Engineer: A valine on a loop, flanked by a glutamate and a leucine, marks this site on a YheU family protein from Gammaproteobacteria. The binder is an antibody Fv.

The target sequence is: MEVPAANLAPETLRAIIESYIVREGTDYGEADYSLDNKVDQVKRQLERGEVLLMWDEVLESCNLITKAQWQRYLAESKAE

The starting design is: VH: QITLKESGPTLVKPTQTLTLTCTFSGFSLSTIGAGVSWIRQPPGKALEWLASIDWEGDENYNPSLKSRLTVTKDTSKNQVVLTMTNMDPVDTATYYCARDTFNIIVYWGQGTLVTVSS VL: DIQMTQSPSSLSTSVGDRVTITCRASQDVYFRVAWYQQKPGKAPKLLIYDTSKLFSGVASRFSGSGSGTDFTFTISSLQPEDVATYFCQQYLYSPTTFGQGTKLEIK

Structure prediction before any mutation:
């Protein structure tokens, strides 16, 4: 279930983006400078629809997935 | 309500293969971000993650046990099956299946004690 | 594999006391740490995820903090129902790994 990013307070959106960056990275330990740049990149991806904000029923919070993951999910669901 | 329940033999002999089934309700494994993990806890010892399978069908295994483990899913039955080969007395533990979301283990089954003894 | 080392291994304290349990990762796990409560004979229950986020339905006396390699779990005022074993988990690197647990008892 997709959620509009405009529904979130800026600080809440940033926390979700940071969690996504860490979850998708395998070795995140570069300086804080690198985190700010990655957050900005994800914000632009979200604006372009390359990353989607989705509701997580279990944590009762939002999470990010890539558009590719979403499209693969839709294709696999129709095949089932 | 999300619930999970482990089923299978409670006593196996050394060298036998253990097959455990996790039957769950309250979610579908096709749900975005959803996964099922298998975790065991030897009596009085720490939890050890064994394997997981997720909504994309990705299987992940603990490298220390990978050669002995297989995890499969049947989304239509709301089941995940763990197979562990060549059981040994040191594998005696309570085995749990659990519902993950984006790799966070959240809801656990009640667990089933599996004893490996001659 | 990332080792998660908890301290102390056991703790005995009084109702109403502040309880602090620490967990140290053998390498940087950022904020991808969870805390669980396990009562004897029961399955674990998630309390805290991503270092400090309180899981839905969990009492507000439970909290978490930290980053990198050092993480802290706190019970602000111990209640009788909090007697349990508590353990941390890192889920940044595969395989996900758990601390050995801290057994909490009331004097």
């Amino acid at each position: 279930m997709e959620v509009p990013a405009a529904n979130l307070a800026p600080e809440t959106l940033r926390a979700i983006i940071e969690s996504y960056i860490v979850r998708e990275g395998t070795d995140y330990g570069e300086a804080d400078y690198s985190l700010d740049n990655k957050v900005d990149q994800v914000k632009r991806q979200l604006e372009r629809g390359e990353v989607l904000l989705m509701w997580d029923e279990v944590l009762e919070s939002c999470n990010l997935i890539t558009k590719a993951q979403w499209q693969r999910y839709l294709a696999e669901s129709k095949a089932e | 309500q999300i619930t999970l329940k482990e089923s299978g033999p409670t006593l196996v002999k050394p060298t036998q293969t253990l097959t455990l089934t996790c039957t769950f309700s309250g979610f579908s494994l096709s749900t975005i971000g959803a996964g099922v993990s298998w975790i065991r806890q030897p009596p009085g010892k720490a939890l050890e993650w064994l394997a997981s399978i997720d909504w994309e069908g990705d299987e992940n295994y603990n490298p220390s046990l990978k050669s002995r483990l297989t995890v499969t899913k049947d989304t239509s039955k709301n089941q995940v099956v763990l197979t562990m080969t060549n059981m040994d007395p040191v594998d005696t533990a309570t085995y749990y299946c659990a519902r993950d979301t984006f790799n966070i283990i959240v809801y656990w089954g009640q667990g089933t004690l599996v004893t490996v003894s001659s | 594999d990332i080792q998660m080392t908890q301290s102390p291994s056991s703790l005995s304290t009084s109702v109403g006391d502040r309880v602090t349990i620490t967990c140290r990762a053998s390498q940087d796990v950022y904020f991808r740490v969870a805390w669980y409560q396990q009562k004897p004979g029961k399955a674990p229950k998630l309390l805290i995820y991503d270092t400090s986020k309180l899981f839905s339905g969990v009492a507000s006396r439970f909290s978490g903090s930290g980053s990198g390699t050092d993480f802290t779990f706190t019970i602000s005022s111990l209640q009788p129902e909090d007697v349990a074993t508590y353990f941390c988990q890192q889920y940044l690197y595969s395989p996900t790994t758990f601390g050995q647990g801290t057994k909490l008892e009331i004097k």

Analyst: All structures and binding effects here are computed estimates, untested by experiment. Numbering runs sequentially along each chain and follows no antibody scheme.

Engineer: Heavy Phe102 in CDR-H3 rests against target Arg23, Asp56, Asn63 and Ile65. Imagine a design differing only by Phe102His. How does its affinity compare?

Analyst: Predicted affinity is lower, so the start remains the incumbent, our best design so far. The mutant has no reliable pose, but the smaller, more polar ring probably covers this patch less well.

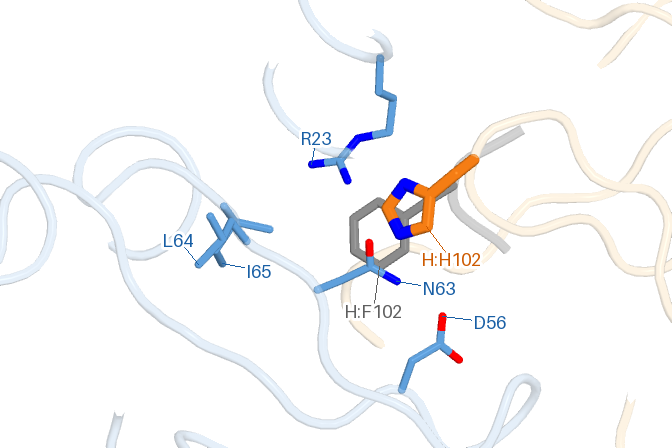
Heavy Phe102His is overlaid on the earlier pose, with the old side chain gray, the new one orange, and target Arg23, Asp56, Asn63 and Ile65 blue. These views use one predicted model apiece and draw its polar contacts as dashes; the text follows the consensus of the predictions, so the two can differ.

Engineer: Light Tyr30 in CDR-L1 touches target Val22. Does Tyr30Val improve or spoil binding?

Analyst: It seems to do neither in the predictions, and the incumbent stays. Valine still reaches Val22, suggesting that a small nonpolar group suffices.

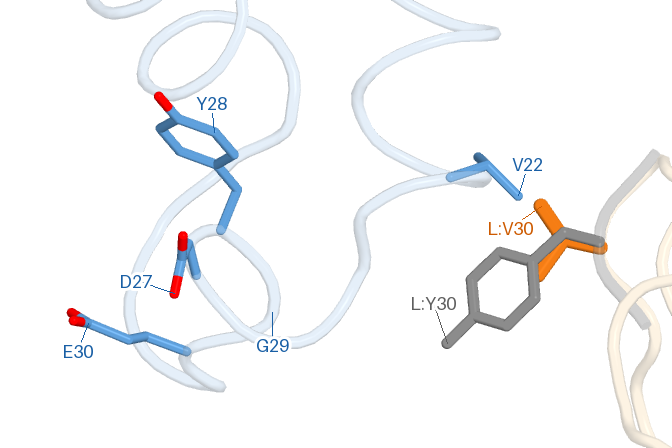
Light Tyr30Val is shown with target Val22 and Tyr28.

Engineer: Heavy Val106 in CDR-H3 meets that loop valine, target Val58. What does Val106Met do?

Analyst: It greatly weakens predicted binding and is dropped. No dependable pose emerges, though a long, flexible methionine may fit poorly where compact valine sits.

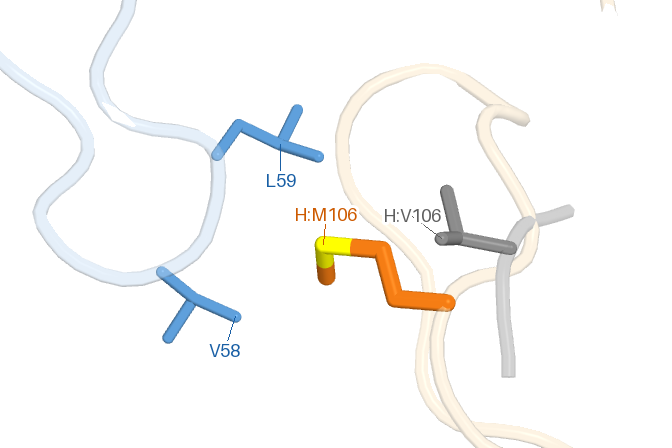
Heavy Val106Met appears beside target Val58 and Leu59.

Engineer: Heavy Ile32 in CDR-H1 contacts target Ile65, Trp70 and Tyr73, while light Tyr91 has no steady target partner. How does heavy Ile32Leu + light Tyr91Ala compare with the incumbent?

Analyst: Expected affinity is lower, so neither is kept. The pose is uncertain, and the two effects cannot be separated. Removing the tyrosine ring might cost support within the antibody.

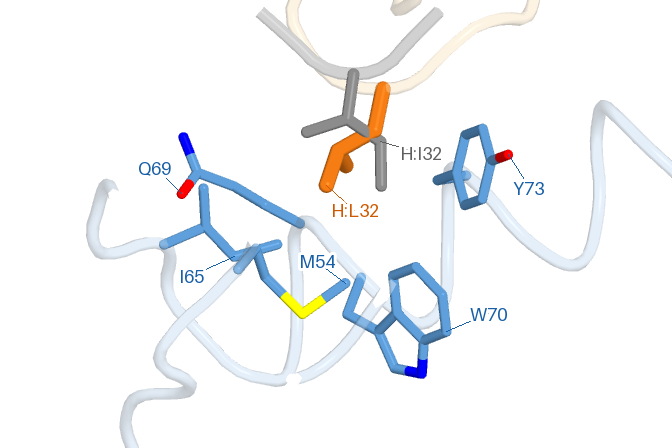
Heavy Ile32Leu is drawn with target Ile65, Trp70 and Tyr73.

Engineer: Heavy Gly33 in CDR-H1 makes no consistent target contact. Does Gly33Phe help or hurt?

Analyst: It improves predicted binding and gives us a new incumbent. The ring lies against target Met54, Trp55, Asp56, Asn63 and Ile65, probably burying strand surface that glycine cannot cover. Elsewhere, the backbone of heavy Ser30 gains a hydrogen bond to target Tyr73, heavy Thr31 reaches target Glu57, and heavy Ile104 meets target Leu59. Heavy Phe102 gives up target Ile65.

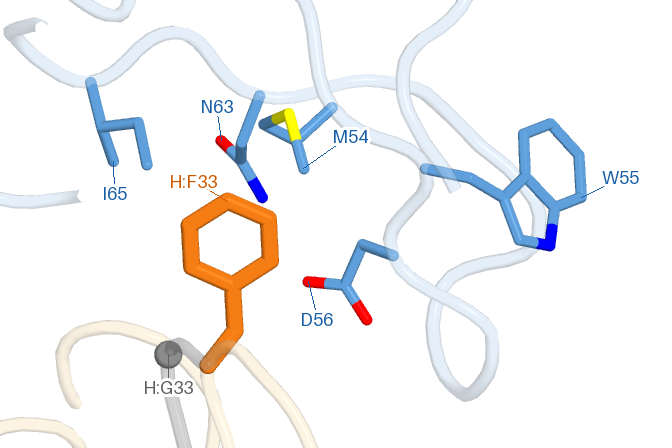
Heavy Gly33Phe is shown among target Met54, Trp55, Asp56, Asn63 and Ile65.

Engineer: Heavy Ile32 now touches target Met54, Ile65, Trp70 and Tyr73, and light Tyr30 touches target Val22 and Tyr28. What does heavy Ile32Leu + light Tyr30Val do?

Analyst: It strengthens modelled binding, and both mutations carry forward. Leucine keeps the same partners, while valine retains only Val22, so the contacts don't explain the gain. Leucine may fit the hydrophobic patch better, but neither mutation is isolated on this background.

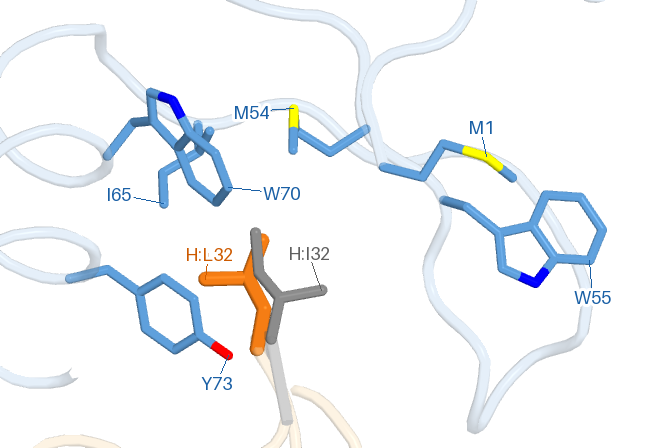
Heavy Ile32Leu appears with target Met54, Ile65, Trp70 and Tyr73.

Engineer: Heavy Leu32 sits on that patch, and heavy Phe33 spans target Met54 to Asp56 and Asn63 to Ile65. Imagine heavy Leu32Asp + Phe33Tyr. How does affinity compare?

Analyst: It is predicted to be far lower, and the incumbent stands. With no trustworthy pose, the cause is conjecture. Aspartate would put a charge against nonpolar side chains, and the tyrosine hydroxyl may lack room or a partner.

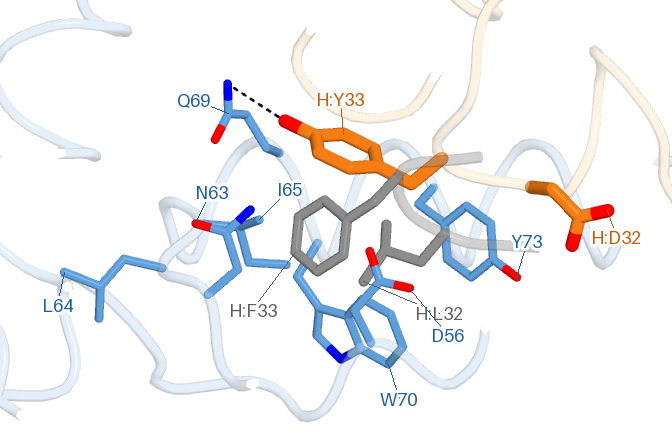
Heavy Leu32Asp + Phe33Tyr is drawn with target Asp56, Asn63, Ile65, Trp70 and Tyr73.

Engineer: Heavy Arg99 in CDR-H3 forms a salt bridge with target Glu57 and leans on target Val58. Does Arg99Ile improve or spoil binding?

Analyst: It improves computed binding and joins the incumbent. Isoleucine keeps the Val58 contact without the salt bridge. A branched hydrocarbon may suit that valine better, and salt bridges often barely repay the cost of shedding water.

Other contacts shift too. Heavy Trp55 gains target Gln69, and heavy Tyr107 trades a hydrogen bond to target Glu60 for contact with Val58. Heavy Leu32 loses target Ile65, and light Arg32 loses its hydrogen bond to target Ser19.

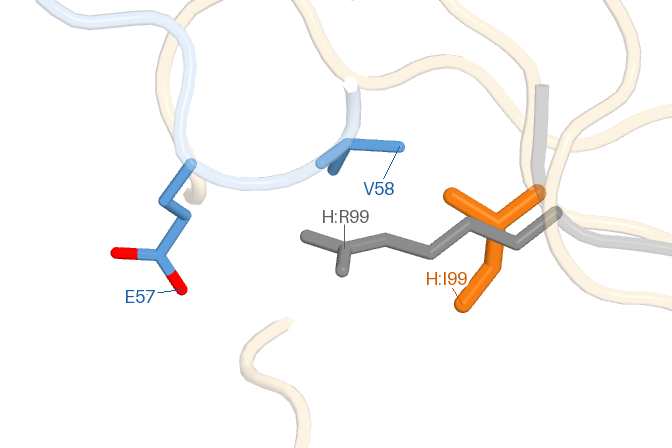
Heavy Arg99Ile is shown beside target Glu57 and Val58.

Engineer: Heavy Val106 still rests on target Val58. What does Val106Tyr do?

Analyst: It sharply weakens predicted binding, so valine stays. Tyrosine touches Val58, and heavy Glu56 gains target Gln69. However, heavy Ile99 loses Val58, heavy Phe33 loses target Leu64, and heavy Thr101 loses its hydrogen bond to target Asp56. Together with the methionine result, this suggests that extra bulk here displaces the neighbours.

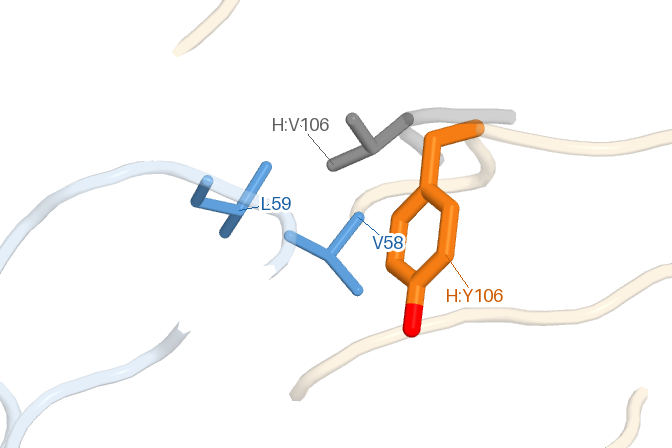
Heavy Val106Tyr appears with target Val58 and Leu59.

Engineer: Light Tyr49, a framework residue, lies against target Leu59. How does a design differing only by Tyr49Val compare?

Analyst: Expected affinity is roughly unchanged, and the incumbent keeps tyrosine. Valine only grazes Leu59, while hydrogen bonds return from heavy Tyr107 to target Glu60 and from light Arg32 to target Ser19. These may offset the lost packing, or the ring may contribute little.

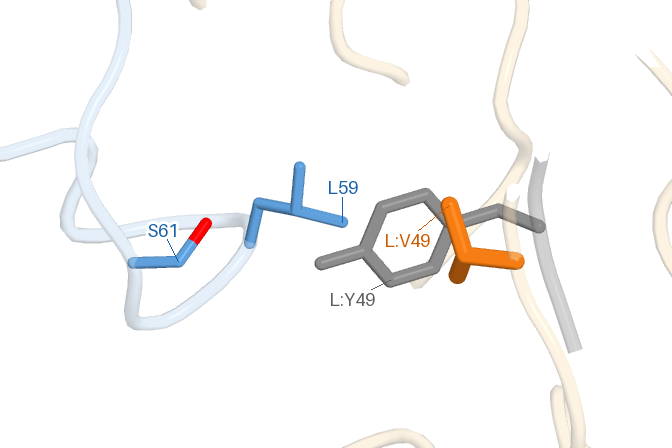
Light Tyr49Val is drawn near target Leu59 and Ser61.

Engineer: Heavy Leu32 contacts target Met54, Trp70 and Tyr73, and heavy Trp55 in CDR-H2 contacts target Ile65, Gln69 and Tyr73. Does heavy Leu32Tyr + Trp55Ile help or hurt?

Analyst: It hurts predicted binding and is set aside. Tyrosine keeps Trp70 and Tyr73 but misses Met54, and isoleucine finds no lasting contact. Heavy Phe33, Thr101 and Phe102 lose packing against target Leu64, Asp56 and Asn63, respectively. New hydrogen bonds, from heavy Glu56 to target Gln69 and heavy Tyr107 to target Glu60, apparently fail to compensate. Either mutation could be responsible.

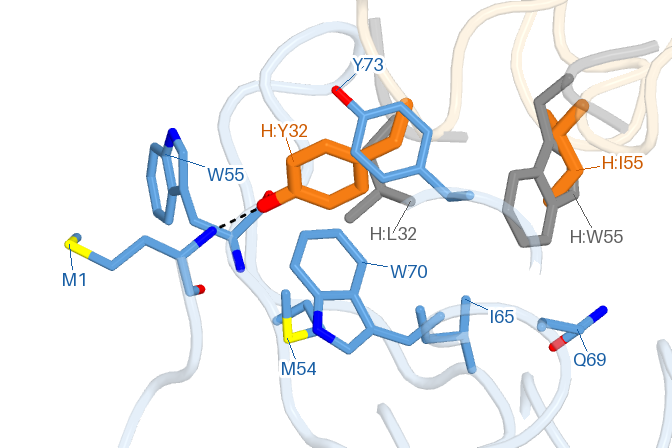
Heavy Leu32Tyr + Trp55Ile is shown with target Met54, Ile65, Gln69, Trp70 and Tyr73.

Engineer: Light Ser56 in CDR-L2 touches target Glu60 and hydrogen-bonds to it. What does Ser56Leu do?

Analyst: It weakens modelled binding severely, so serine remains. The mutant cannot be placed with confidence. Leucine has no hydroxyl to offer the carboxylate and probably crowds it with nonpolar bulk.

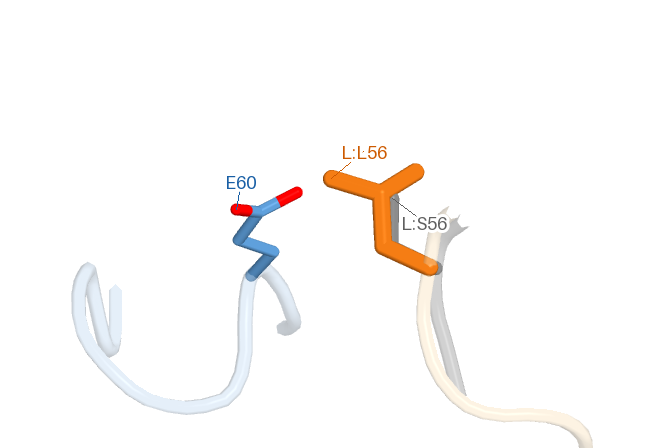
Light Ser56Leu is overlaid on the earlier pose beside target Glu60.

Engineer: Heavy Thr31 in CDR-H1 touches target Glu57. Imagine Thr31Val alone. How does affinity compare?

Analyst: Predicted affinity is comparable, leaving the incumbent in place. Valine keeps that contact, and heavy Leu32 regains target Ile65. Threonine and valine are similar in shape, so the hydroxyl seems dispensable.

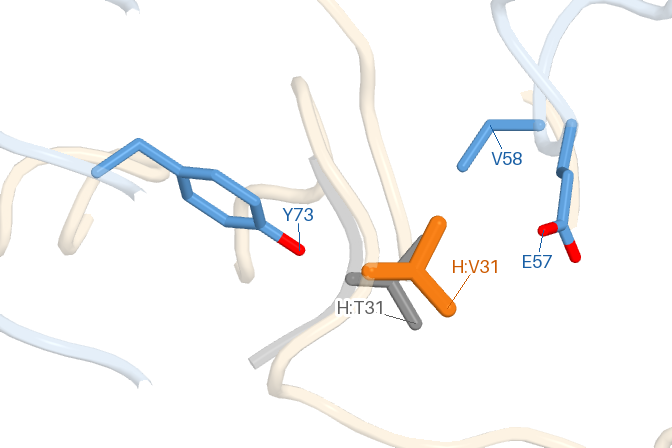
Heavy Thr31Val appears with target Glu57, Val58 and Tyr73.

Engineer: Heavy Phe33 covers target Met54, Trp55, Asp56, Asn63, Leu64 and Ile65. Does Phe33Gln improve or spoil binding?

Analyst: It is predicted to spoil it badly and is not kept. No reliable pose results, but a flexible polar amide is probably a poor substitute for a broad hydrophobic ring.

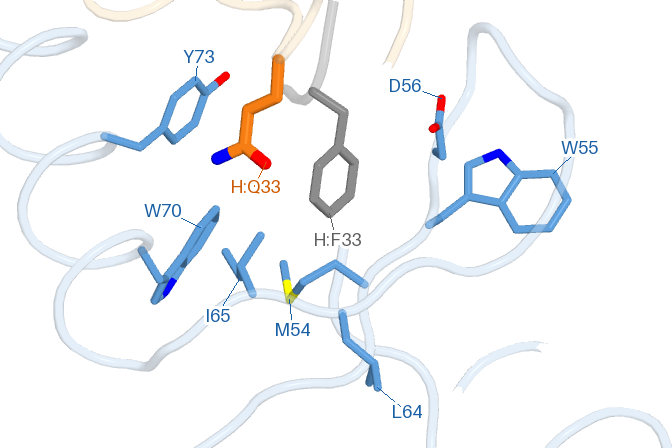
Heavy Phe33Gln is overlaid on the earlier pose with target Met54, Trp55, Asp56, Leu64 and Ile65.

Engineer: With heavy Phe33 on those strands and heavy Trp55 against target Ile65, Gln69 and Tyr73, what does heavy Phe33Leu + Trp55Lys do?

Analyst: It greatly weakens expected binding, and the incumbent holds. The pose is uncertain and the mutations cannot be judged separately. Both remove aromatic surface, and lysine may also bring a charge against Ile65.

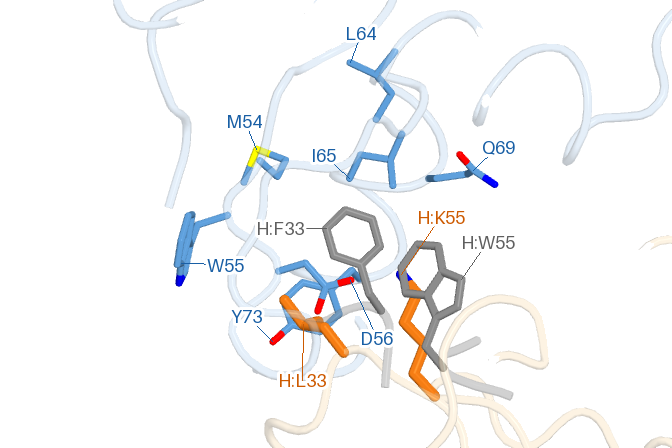
Heavy Phe33Leu + Trp55Lys is overlaid on the earlier pose with target Met54, Trp55, Ile65, Gln69 and Tyr73.

Engineer: Which design is best overall?

Analyst: The one carrying heavy Ile32Leu + Gly33Phe + Arg99Ile and light Tyr30Val. Its predicted binding is far better than the start's, and its interface is modelled with confidence.

Its sequence is: VH: QITLKESGPTLVKPTQTLTLTCTFSGFSLSTLFAGVSWIRQPPGKALEWLASIDWEGDENYNPSLKSRLTVTKDTSKNQVVLTMTNMDPVDTATYYCAIDTFNIIVYWGQGTLVTVSS VL: DIQMTQSPSSLSTSVGDRVTITCRASQDVVFRVAWYQQKPGKAPKLLIYDTSKLFSGVASRFSGSGSGTDFTFTISSLQPEDVATYFCQQYLYSPTTFGQGTKLEIK

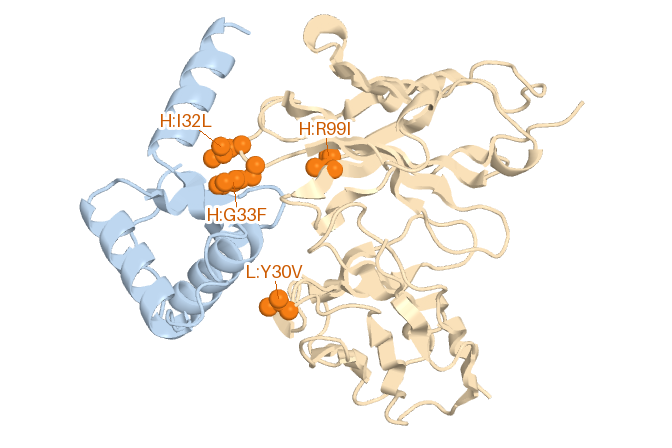
The whole final complex shows the target in pale blue and the binder in pale orange, with side chains that differ from the start as orange spheres.

Engineer: What does this target want from a binder?

Analyst: The predictions favor hydrophobic cover over the target's strands and adjoining helix. The clearest case is phenylalanine at heavy 33, against target Met54 and Ile65. Leucine at heavy 32 and tryptophan at heavy 55 extend the cover to target Tyr73, though their evidence comes only from paired mutations. At heavy 102, phenylalanine is preferred to histidine.

Around target Val58, they favor branched aliphatic residues: isoleucine at heavy 99, even at the price of a salt bridge, and compact valine at heavy 106. Target Glu60 suits a small hydrogen-bond donor, serine at light 56. Light 30, light 49 and heavy 31 are more forgiving, each accepting valine.

The predictions argue against added bulk at heavy 106, leucine at light 56, and polar or charged replacements in the hydrophobic cluster around heavy 33.